# Antibody Fv mutants against a bacterial zinc-binding protein

The target was the zinc-binding protein, or possibly one domain of it, from Bacteria candidate phyla.

Target sequence: MYQDKTLKCRDCGQDFTWTAGEQDFFAQKGFDKPPIRCHDCRKKKKSQHQTPQDKPTGELFEITCSSCGKKSEVDFKPRGQDEILCSNCFAAKHG

Parent antibody, heavy (H:) and light (L:) variable domains, each numbered sequentially: VH: QVQLVQSGAEVKKTGSSVKVSCKASGYTDLADRIHWVRQAPGQALEWMGHFFFEPDYPKYNDKFKGRVTLTVDRSMSTAYMELSSLRSEDTAMYYCKTTDELDTYWGQGTMVTVSS VL: DIVMTQSPDSLAVSLGERATINCKSSQSLLDDFDDEDTLTWYQQKPGQPPKLLIYWGSTRNSGVPDRFSGSGSGTDFTLTISSLQAEDVAVYYCQNVYESGRTFGQGTKVEIK

Predicted structure:
């Protein structure tokens, strides 16, 4: 049904592929609009999300990665989402 | 470019049903879904549901569950919204809309007036 | 359901002045996957269907003038018209598109003072 599309990243201006699988995932999430950032720029935005203004200073939360099973620490409180991935597994699945 | 053309205005009595059509043209492959939104006179917009193409899968706003039926005739590139057991509160402008990676496209609207 | 509350219900702004519209959601619209706000802004002029202005919280749709900007995150969002023009007289709606939710704010009517 879906076919890969080439989009342009808003932040860096480089072309990136919006794969058929990603389009299906977006549709299942109910998103009507495509991603606006390539994977690398999305990673930059996510890593910048740890500013002190947004979260209590120094508090870490232990998670167990849904993919590899290893324990890891994050600086945000898990919201009860079904899947939590460590940074390595997250990058592997979404890169 | 997708263009959405809706059927004409309807005047209906309470307790009856209405079926509004929305024909896509100008772009032979519809986007992957179509939404239905209504607006009572002077009121806010209200999402009624959407219909996904492939597989065909309607999803409804729970407030309308049981009264709204969404269907598609792919050979005619036409989507339909049927609202049953009409009440005076159902008097509204009914819109179809679709979205692709470039823009969001709205039908011109279909006024449905429900009177006793 | 996610409740979307806009403020004010109406405002009058002189030509060339700034118009500010607020939208508050009853829960965070930040998507866990992309950390993007699933918040959309529409403009609706009398007798017309809505037009998309802003999606993903702050991304202007193609053809929308630079004077329109979206800001905020999580539960608190703002649509700003930096220099109101006559053609900007309309009702403005925020809408959540978080997961399967699809609720609109009650609308904000913008008029020329």

All structures, contacts and changes in binding described here are what a computational model predicts; none was observed in an experiment.

## CDR-H2, CDR-L1 and CDR-L3

Mutant H:P55S + L:L30F + L:R102Y, scored against the target: a predicted loss in affinity. In the parent, H:Pro55 in CDR-H2 and L:Leu30 in CDR-L1 had no lasting contact with the target. L:Arg102 in CDR-L3 did: its side chain hydrogen-bonded to the backbone of target Gly30 and formed a salt bridge with target Asp32. Tyrosine has no positive charge, so it could not have kept that salt bridge, which may have contributed to the loss. The mutant's own contacts could not be modelled reliably, and the three effects cannot be separated. The parent was retained.

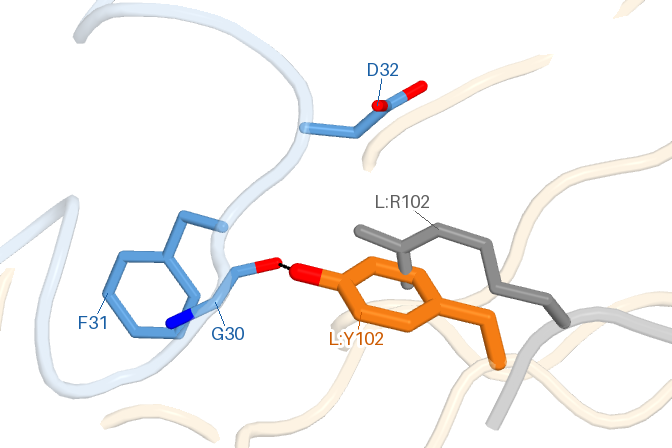
Close-up of L:R102Y with the old side chain in gray, the new one in orange, and target residues Gly30, Phe31 and Asp32 in blue. Throughout, dashed lines are the polar contacts of just the one model drawn; the description keeps to bonds found in a majority of the models.

Mutant L:F33L + L:E36I + L:V97P on the binder: predicted affinity decreased relative to the parent. L:Phe33, in CDR-L1, had packed against target Phe25 and Arg42, while its backbone hydrogen-bonded to target Lys46. L:Glu36, in the same loop, had packed on target Ile36 and paired with target Arg37. L:Val97, in CDR-L3, made only slight contact with target Gly30 and Phe31. The replacements removed an aromatic ring and a negative charge, and either change could plausibly weaken these contacts. No trustworthy arrangement was obtained for the mutant, so the share of each mutation is unknown. None was carried forward.

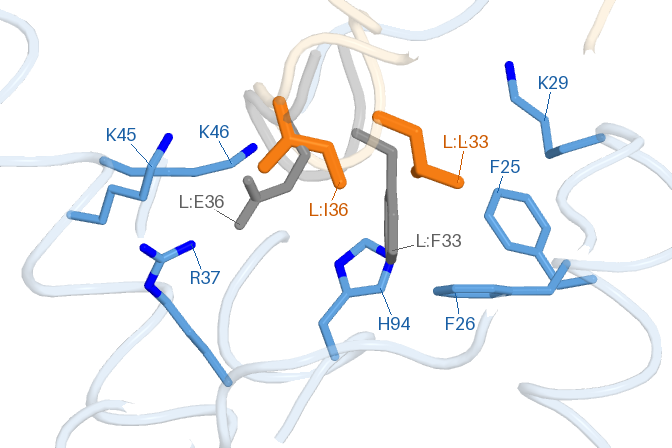
Close-up of L:F33L and L:E36I, with the mutant laid onto the parent's pose and target residues including Phe25, Arg37, Lys45 and Lys46 drawn.

It would seem, from the prediction, that H:F53L + L:D31Y + L:Y55E left affinity for the target lower. In the parent, H:Phe53 in CDR-H2 only grazed target Met1. L:Asp31 in CDR-L1 formed a salt bridge with target Lys29 and packed on target Phe31, and the framework residue L:Tyr55 packed on target Lys33. Tyrosine at L:31 is uncharged, so the pairing with Lys29 would be lost, a plausible part of the cost. The new side chains could not be placed with confidence, and the combination does not show which mutation mattered most. The parent stayed in place.

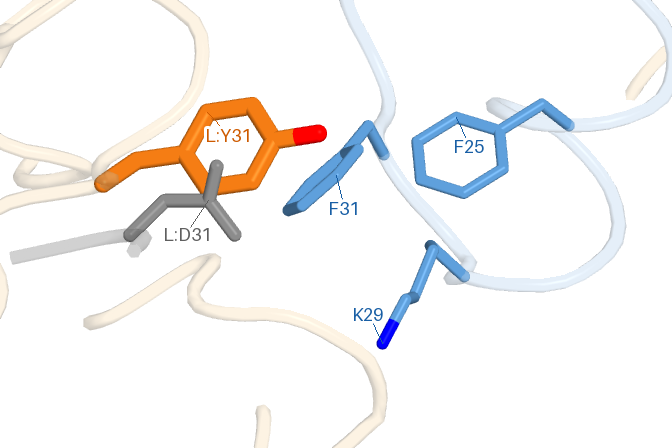
Close-up of L:D31Y, with target residues Phe25, Lys29 and Phe31 drawn.

## CDR-H1, CDR-L1 and CDR-H3

Mutant H:R33F + L:D32N + L:F33A, scored against the target: a predicted loss in affinity. H:Arg33, in CDR-H1, had packed on target Ala27, hydrogen-bonded through its side chain to the backbone of target Phe31, and formed a salt bridge with target Asp32. L:Asp32 and L:Phe33, neighbors in CDR-L1, both made backbone hydrogen bonds to target Lys46; L:Phe33 also packed on target Phe25 and Arg42. Phenylalanine cannot replace arginine's charge, and alanine offers far less surface than phenylalanine, so a loss was reasonable. The mutant's contacts remained unresolved, however, and the effects stayed entangled. The parent was unchanged.

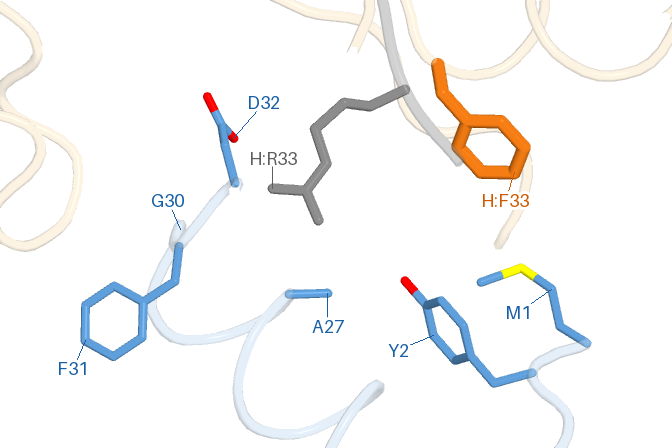
Close-up of H:R33F, with the mutant laid onto the parent's pose and target residues including Ala27, Phe31 and Asp32 drawn.

Mutant H:T104D on the binder: predicted affinity decreased relative to the parent. This was a single mutation, so the loss belonged to it alone in this background. H:Thr104 lies in CDR-H3 and had no steady contact with the target. The mutation added a negative charge, but the model gave no dependable position for it. The contacts therefore do not explain the result. Threonine was kept.

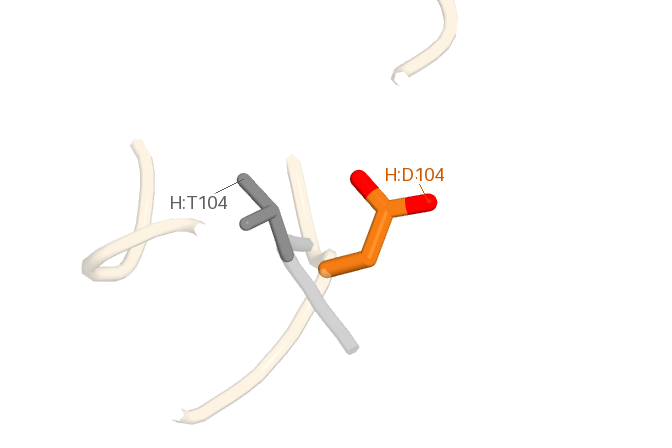
Close-up of H:T104D, with the mutant laid onto the parent's pose and no target residue close enough to be drawn.

It would seem, from the prediction, that L:L30F left affinity for the target lower. L:Leu30 sits in CDR-L1 and had no steady target contact. Here the change was tested by itself, so phenylalanine was unfavorable at this position even without the other mutations that had accompanied it earlier. Phenylalanine is bulkier than leucine and may have disturbed the loop, but the mutant's placement was too uncertain to show this. Leucine was retained.

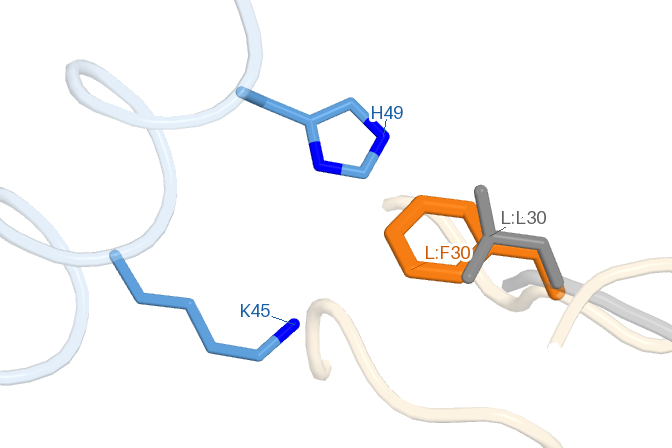
Close-up of L:L30F, with the mutant laid onto the parent's pose and target residues Lys45 and His49 drawn.

## CDR-L1, CDR-L3 and CDR-H2

Mutant L:F33Y + L:E99R + L:R102Y, scored against the target: a predicted gain in affinity. At L:33, in CDR-L1, tyrosine kept the packing on target Phe25 and Arg42 and added target Phe26; its backbone hydrogen bond moved from target Lys46 to Arg42. In CDR-L3, L:Glu99 had formed a salt bridge with target Lys29, whereas arginine only brushed that lysine. L:Tyr102 kept a side-chain hydrogen bond to the backbone of target Gly30 but lost arginine's salt bridge with target Asp32.

The pose shifted, and two heavy-chain contacts disappeared: the hydrogen bond from H:His35 to target Asp32 and the backbone hydrogen bond from H:Asp100 to target Lys33. The wider aromatic packing at L:33 may have helped offset these losses, but the gain belongs to the combination. All three mutations were carried forward in the new parent.

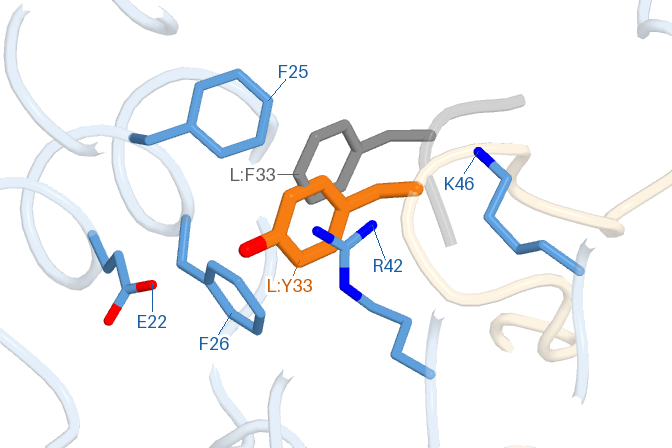
Close-up of L:F33Y, with the old binder laid onto the new pose and target residues Glu22, Phe25, Phe26, Arg42 and Lys46 drawn.

Mutant H:F53Y on the binder: predicted affinity decreased greatly relative to the parent. H:Phe53, in CDR-H2, had no steady target contact in this parent. Tyrosine keeps the aromatic ring and adds a polar hydroxyl, a small change for so large a loss. No convincing placement of the tyrosine was available, and the known contacts do not explain the outcome. Phenylalanine stayed.

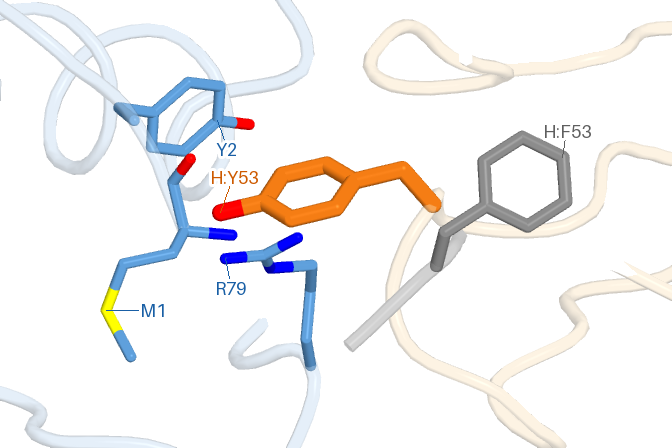
Close-up of H:F53Y, with the mutant laid onto the parent's pose and target residues Met1, Tyr2 and Arg79 drawn.

It would seem, from the prediction, that L:D31W left affinity for the target much lower. L:Asp31, in CDR-L1, had paired with target Lys29 and packed on target Phe31. Tryptophan is large and uncharged, so it could not maintain the salt bridge; that loss, perhaps with crowding, is a likely reason. The mutant's actual contacts were not resolved. Because this mutation stood alone, the penalty can be assigned to it. Aspartate was kept.

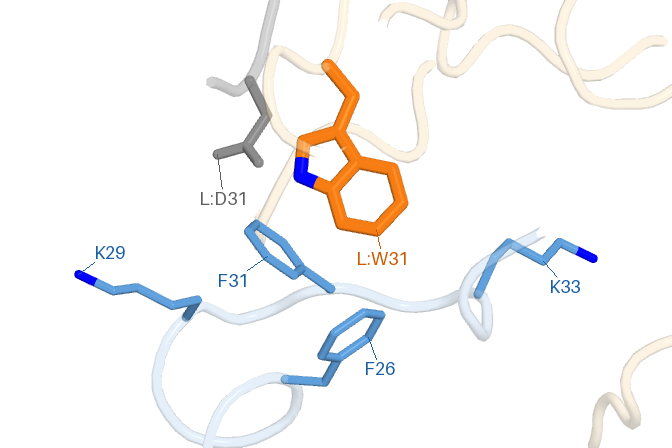
Close-up of L:D31W, with target residues Phe26, Lys29, Phe31 and Lys33 drawn.

## The heavy-chain loops and CDR-L2

Mutant H:R33D + H:Y57I + H:E101G, scored against the target: a large predicted loss in affinity. H:Arg33, in CDR-H1, had hydrogen-bonded through its side chain to the backbone of target Phe31 and packed on target Asp32. H:Glu101, in CDR-H3, had formed a salt bridge with target Lys5 and packed on target Lys5 and Leu7. H:Tyr57, in CDR-H2, had no steady target contact. Aspartate at H:33 would place a negative charge near target Asp32, while glycine at H:101 has no side chain to pair with Lys5. Both changes fit the loss, though their shares are unknown and the new arrangement was unreliable. The parent was kept.

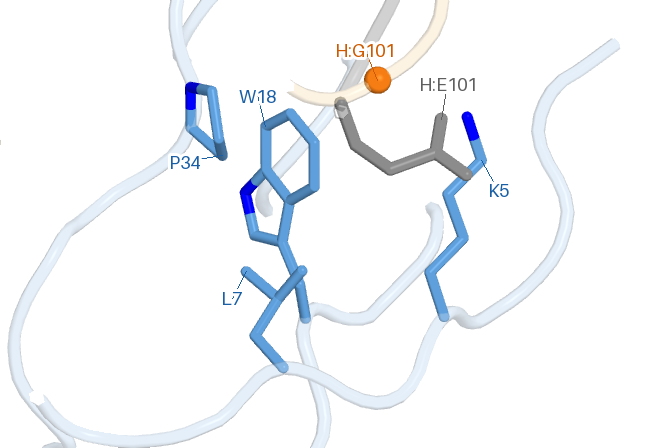
Close-up of H:E101G, with the mutant laid onto the parent's pose and target residues Lys5, Leu7, Trp18 and Pro34 drawn.

Mutant H:P55S on the binder: predicted affinity decreased relative to the parent. H:Pro55, in CDR-H2, had no steady target contact, and the serine could not be placed confidently. Serine is more flexible in its backbone than proline, so an effect on loop shape is possible, but the contacts do not demonstrate one. Tested alone, the mutation was still unfavorable. Proline stayed.

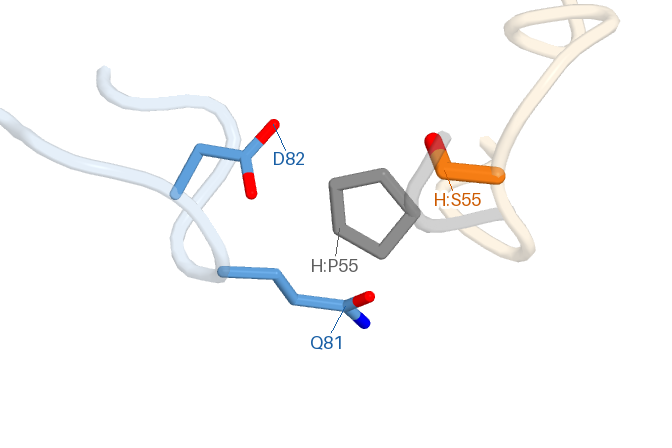
Close-up of H:P55S, with the mutant laid onto the parent's pose and target residues Gln81 and Asp82 drawn.

It would seem, from the prediction, that H:E101Y + L:E36D + L:W56A left affinity for the target much lower. H:Glu101 had paired with target Lys5 and also packed on Leu7. L:Glu36, in CDR-L1, had formed salt bridges with target Arg37 and Lys45. L:Trp56, in CDR-L2, had packed on target Phe31 and Lys33 and hydrogen-bonded through its side chain to the backbone of target Pro34. Alanine removes nearly all of tryptophan's surface, and tyrosine lacks glutamate's charge; both could contribute. Aspartate retained the charge at L:36 on a shorter side chain. With no firm model of the mutant, no single cause could be isolated. The parent remained.

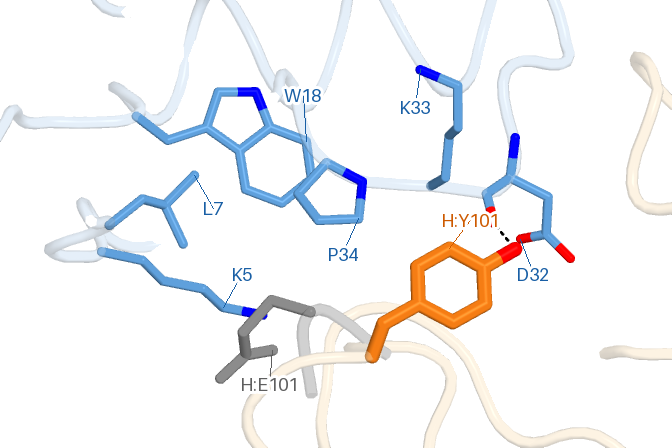
Close-up of H:E101Y, with target residues including Lys5, Leu7, Asp32, Lys33 and Pro34 drawn.

Mutant H:F53R + H:P55L + L:T59R, scored against the target: a large predicted loss in affinity. The two CDR-H2 residues, H:Phe53 and H:Pro55, had no steady target contacts. L:Thr59, in CDR-L2, had hydrogen-bonded to target Arg10. Arginine at L:59 would bring a second positive charge near Arg10, so repulsion is a plausible contributor. The mutant's contacts could not be established, and the combination does not apportion the loss. None of the mutations was adopted.

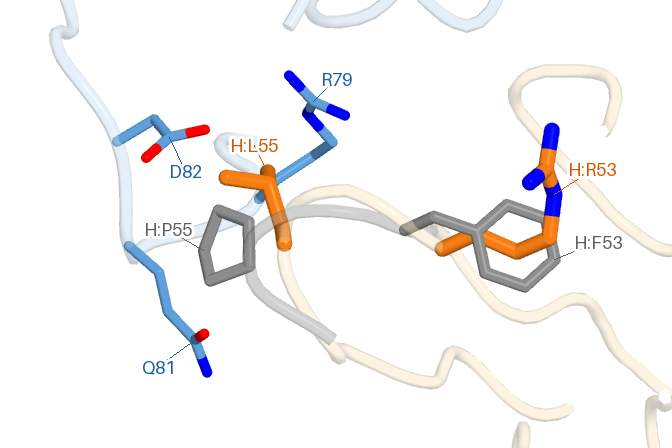
Close-up of H:F53R and H:P55L, with the mutant laid onto the parent's pose and target residues Arg79, Gln81 and Asp82 drawn.

## CDR-L1 and its surroundings

Mutant L:D34L on the binder: predicted affinity increased greatly relative to the parent. L:Asp34, in CDR-L1, had packed on and paired with target Arg42, and its backbone had hydrogen-bonded to target Lys45. Leucine gave up the salt bridge and the backbone bond but packed on target Phe26, Phe31 and Arg42. Its nonpolar side chain probably suited the two phenylalanines better than aspartate had.

Nearby, L:Tyr33 gained a hydrogen bond to target Glu22 but lost packing on Phe26 and Arg42. L:Asp35 gained a salt bridge with target Lys45 as L:Glu36 lost its own, and H:His35 regained its hydrogen bond to target Asp32. As a single mutation, L:D34L earned the gain and was carried forward.

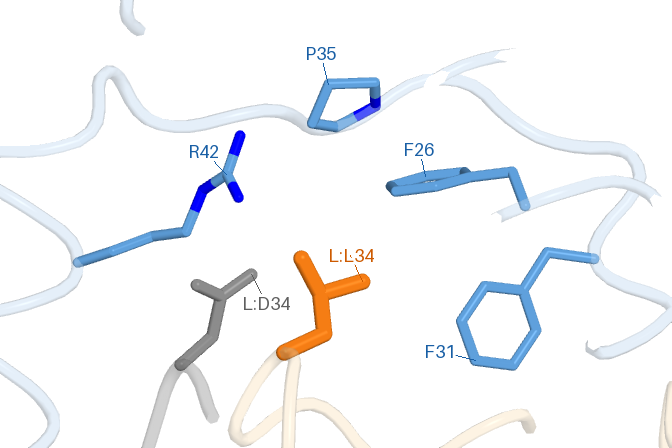
Close-up of L:D34L, with target residues Phe26, Phe31, Pro35 and Arg42 drawn.

It would seem, from the prediction, that L:Y33R + L:R60K + L:R99K left affinity for the target much lower. L:Tyr33 had hydrogen-bonded to target Glu22, packed on target Phe25 and Phe90, and made a backbone hydrogen bond to target Lys46; arginine kept only the packing on Phe25. In CDR-L2, L:Arg60 had made a backbone hydrogen bond to target Arg10, which was absent with lysine. In CDR-L3, residue L:99 barely met target Lys29 before or after. L:Trp56 gained packing on target Phe26. Loss of the aromatic ring at L:33 may explain part of the decline, but the mutations were not separated. The parent was retained.

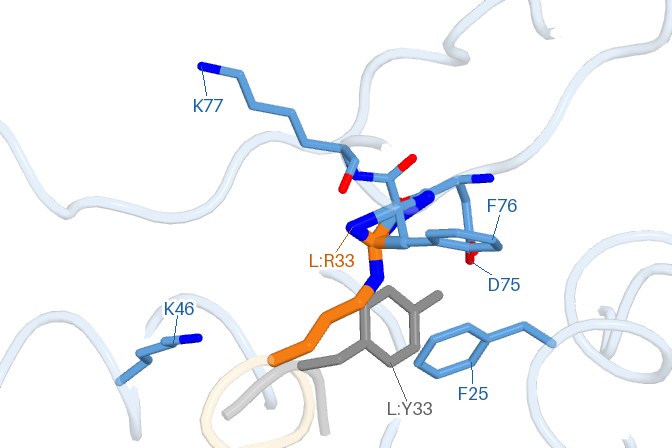
Close-up of L:Y33R, with the old binder laid onto the new pose and target residues including Phe25, Lys46 and Asp75 drawn.

Mutant H:L30T + H:T104D + L:D35Q, scored against the target: a predicted gain in affinity. H:Thr30, in CDR-H1, lightly touched target Lys5, where leucine had made no steady contact. In CDR-H3, H:Asp104 formed a salt bridge with target Lys33, which threonine had only grazed. In CDR-L1, L:Gln35 lost aspartate's salt bridge with target Lys45 and its contacts with target His49, but packed on target Arg42, Lys45 and Lys46 and kept the backbone hydrogen bond to Lys45.

Elsewhere, L:Asp32 gained a salt bridge with target Lys46, L:Tyr33 packed on target His39, and L:Leu34 packed on target Pro35. H:Thr99 lost packing on Lys33, L:Tyr33 lost its backbone bond to Lys46, and L:Leu34 lost packing on Arg42. The new acid–lysine pairs plausibly helped, but the gain belongs to the set. All three mutations were carried forward.

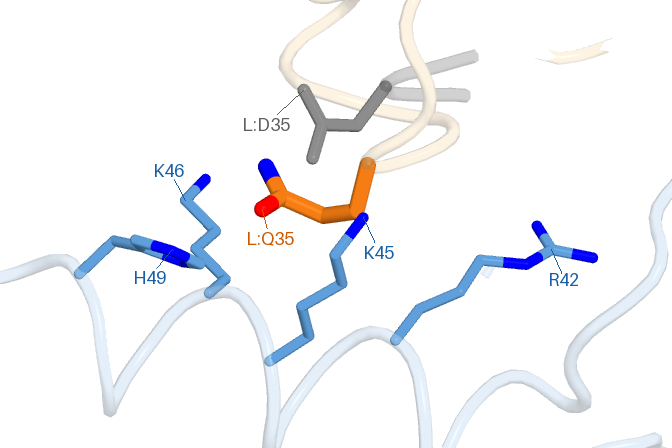
Close-up of L:D35Q, with target residues Arg42, Lys45, Lys46 and His49 drawn.

## The complete interface

The last mutant was the best design overall, with a large predicted gain in affinity over the starting antibody. It combined H:L30T, H:T104D, L:F33Y, L:D34L, L:D35Q, L:E99R and L:R102Y. Confidence in its modelled interface was moderate.

Final antibody sequence: VH: QVQLVQSGAEVKKTGSSVKVSCKASGYTDTADRIHWVRQAPGQALEWMGHFFFEPDYPKYNDKFKGRVTLTVDRSMSTAYMELSSLRSEDTAMYYCKTTDELDDYWGQGTMVTVSS VL: DIVMTQSPDSLAVSLGERATINCKSSQSLLDDYLQEDTLTWYQQKPGQPPKLLIYWGSTRNSGVPDRFSGSGSGTDFTLTISSLQAEDVAVYYCQNVYRSGYTFGQGTKVEIK

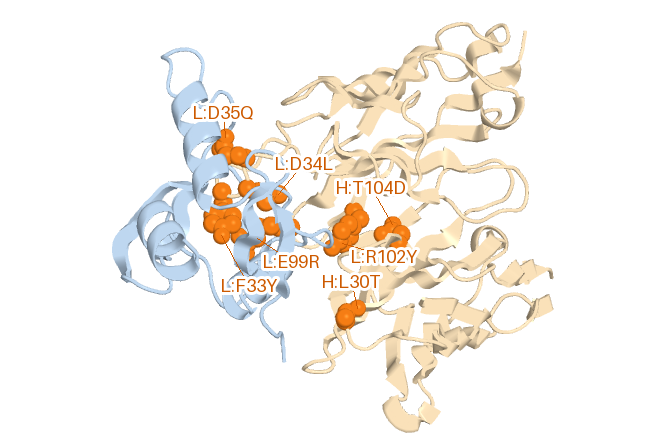
The whole final complex, with the target in pale blue, the binder in pale orange, and the side chains that differ from the starting antibody as orange spheres.

## What this target wants from a binder

The predictions favor a light chain that combines nonpolar packing with well-placed acids. At L:33, an aromatic side chain appears best: tyrosine was in a winning combination, while leucine, alanine and arginine were all in losing ones. At L:34, the evidence is clearest, because leucine alone replaced aspartate with a large predicted gain, next to target Phe26 and Phe31. L:Trp56 probably deserves to be kept for its broad packing, although alanine was tested only alongside other mutations.

The target's lysines and arginines favor acids at particular positions. L:Asp31 faces Lys29, and replacing it with tryptophan alone was strongly unfavorable. L:Glu36 near Arg37 and Lys45, and H:Glu101 near Lys5, also look worth keeping, though their mutations were never isolated. Yet negative charge is not a general remedy: L:34 improved when its acid was removed. H:T104D was unfavorable alone in the first parent but part of a gain later, so its value seems to depend on the background.

Around target Asp32, the predictions favor keeping H:Arg33; both phenylalanine and aspartate there appeared in losing combinations. At L:102, tyrosine occurred in both a losing and a winning set, so its own effect is unsettled. The same caution applies to L:E99R, H:L30T and L:D35Q, which were seen only in winning combinations.

Finally, a lack of direct contact did not make a position free to change. H:F53Y, H:P55S and L:L30F were each predicted to weaken binding alone, so the predictions favor leaving phenylalanine, proline and leucine at those sites. Additional positive charge near target Arg10, as with L:T59R, is also best avoided, though that warning rests on a combined mutant.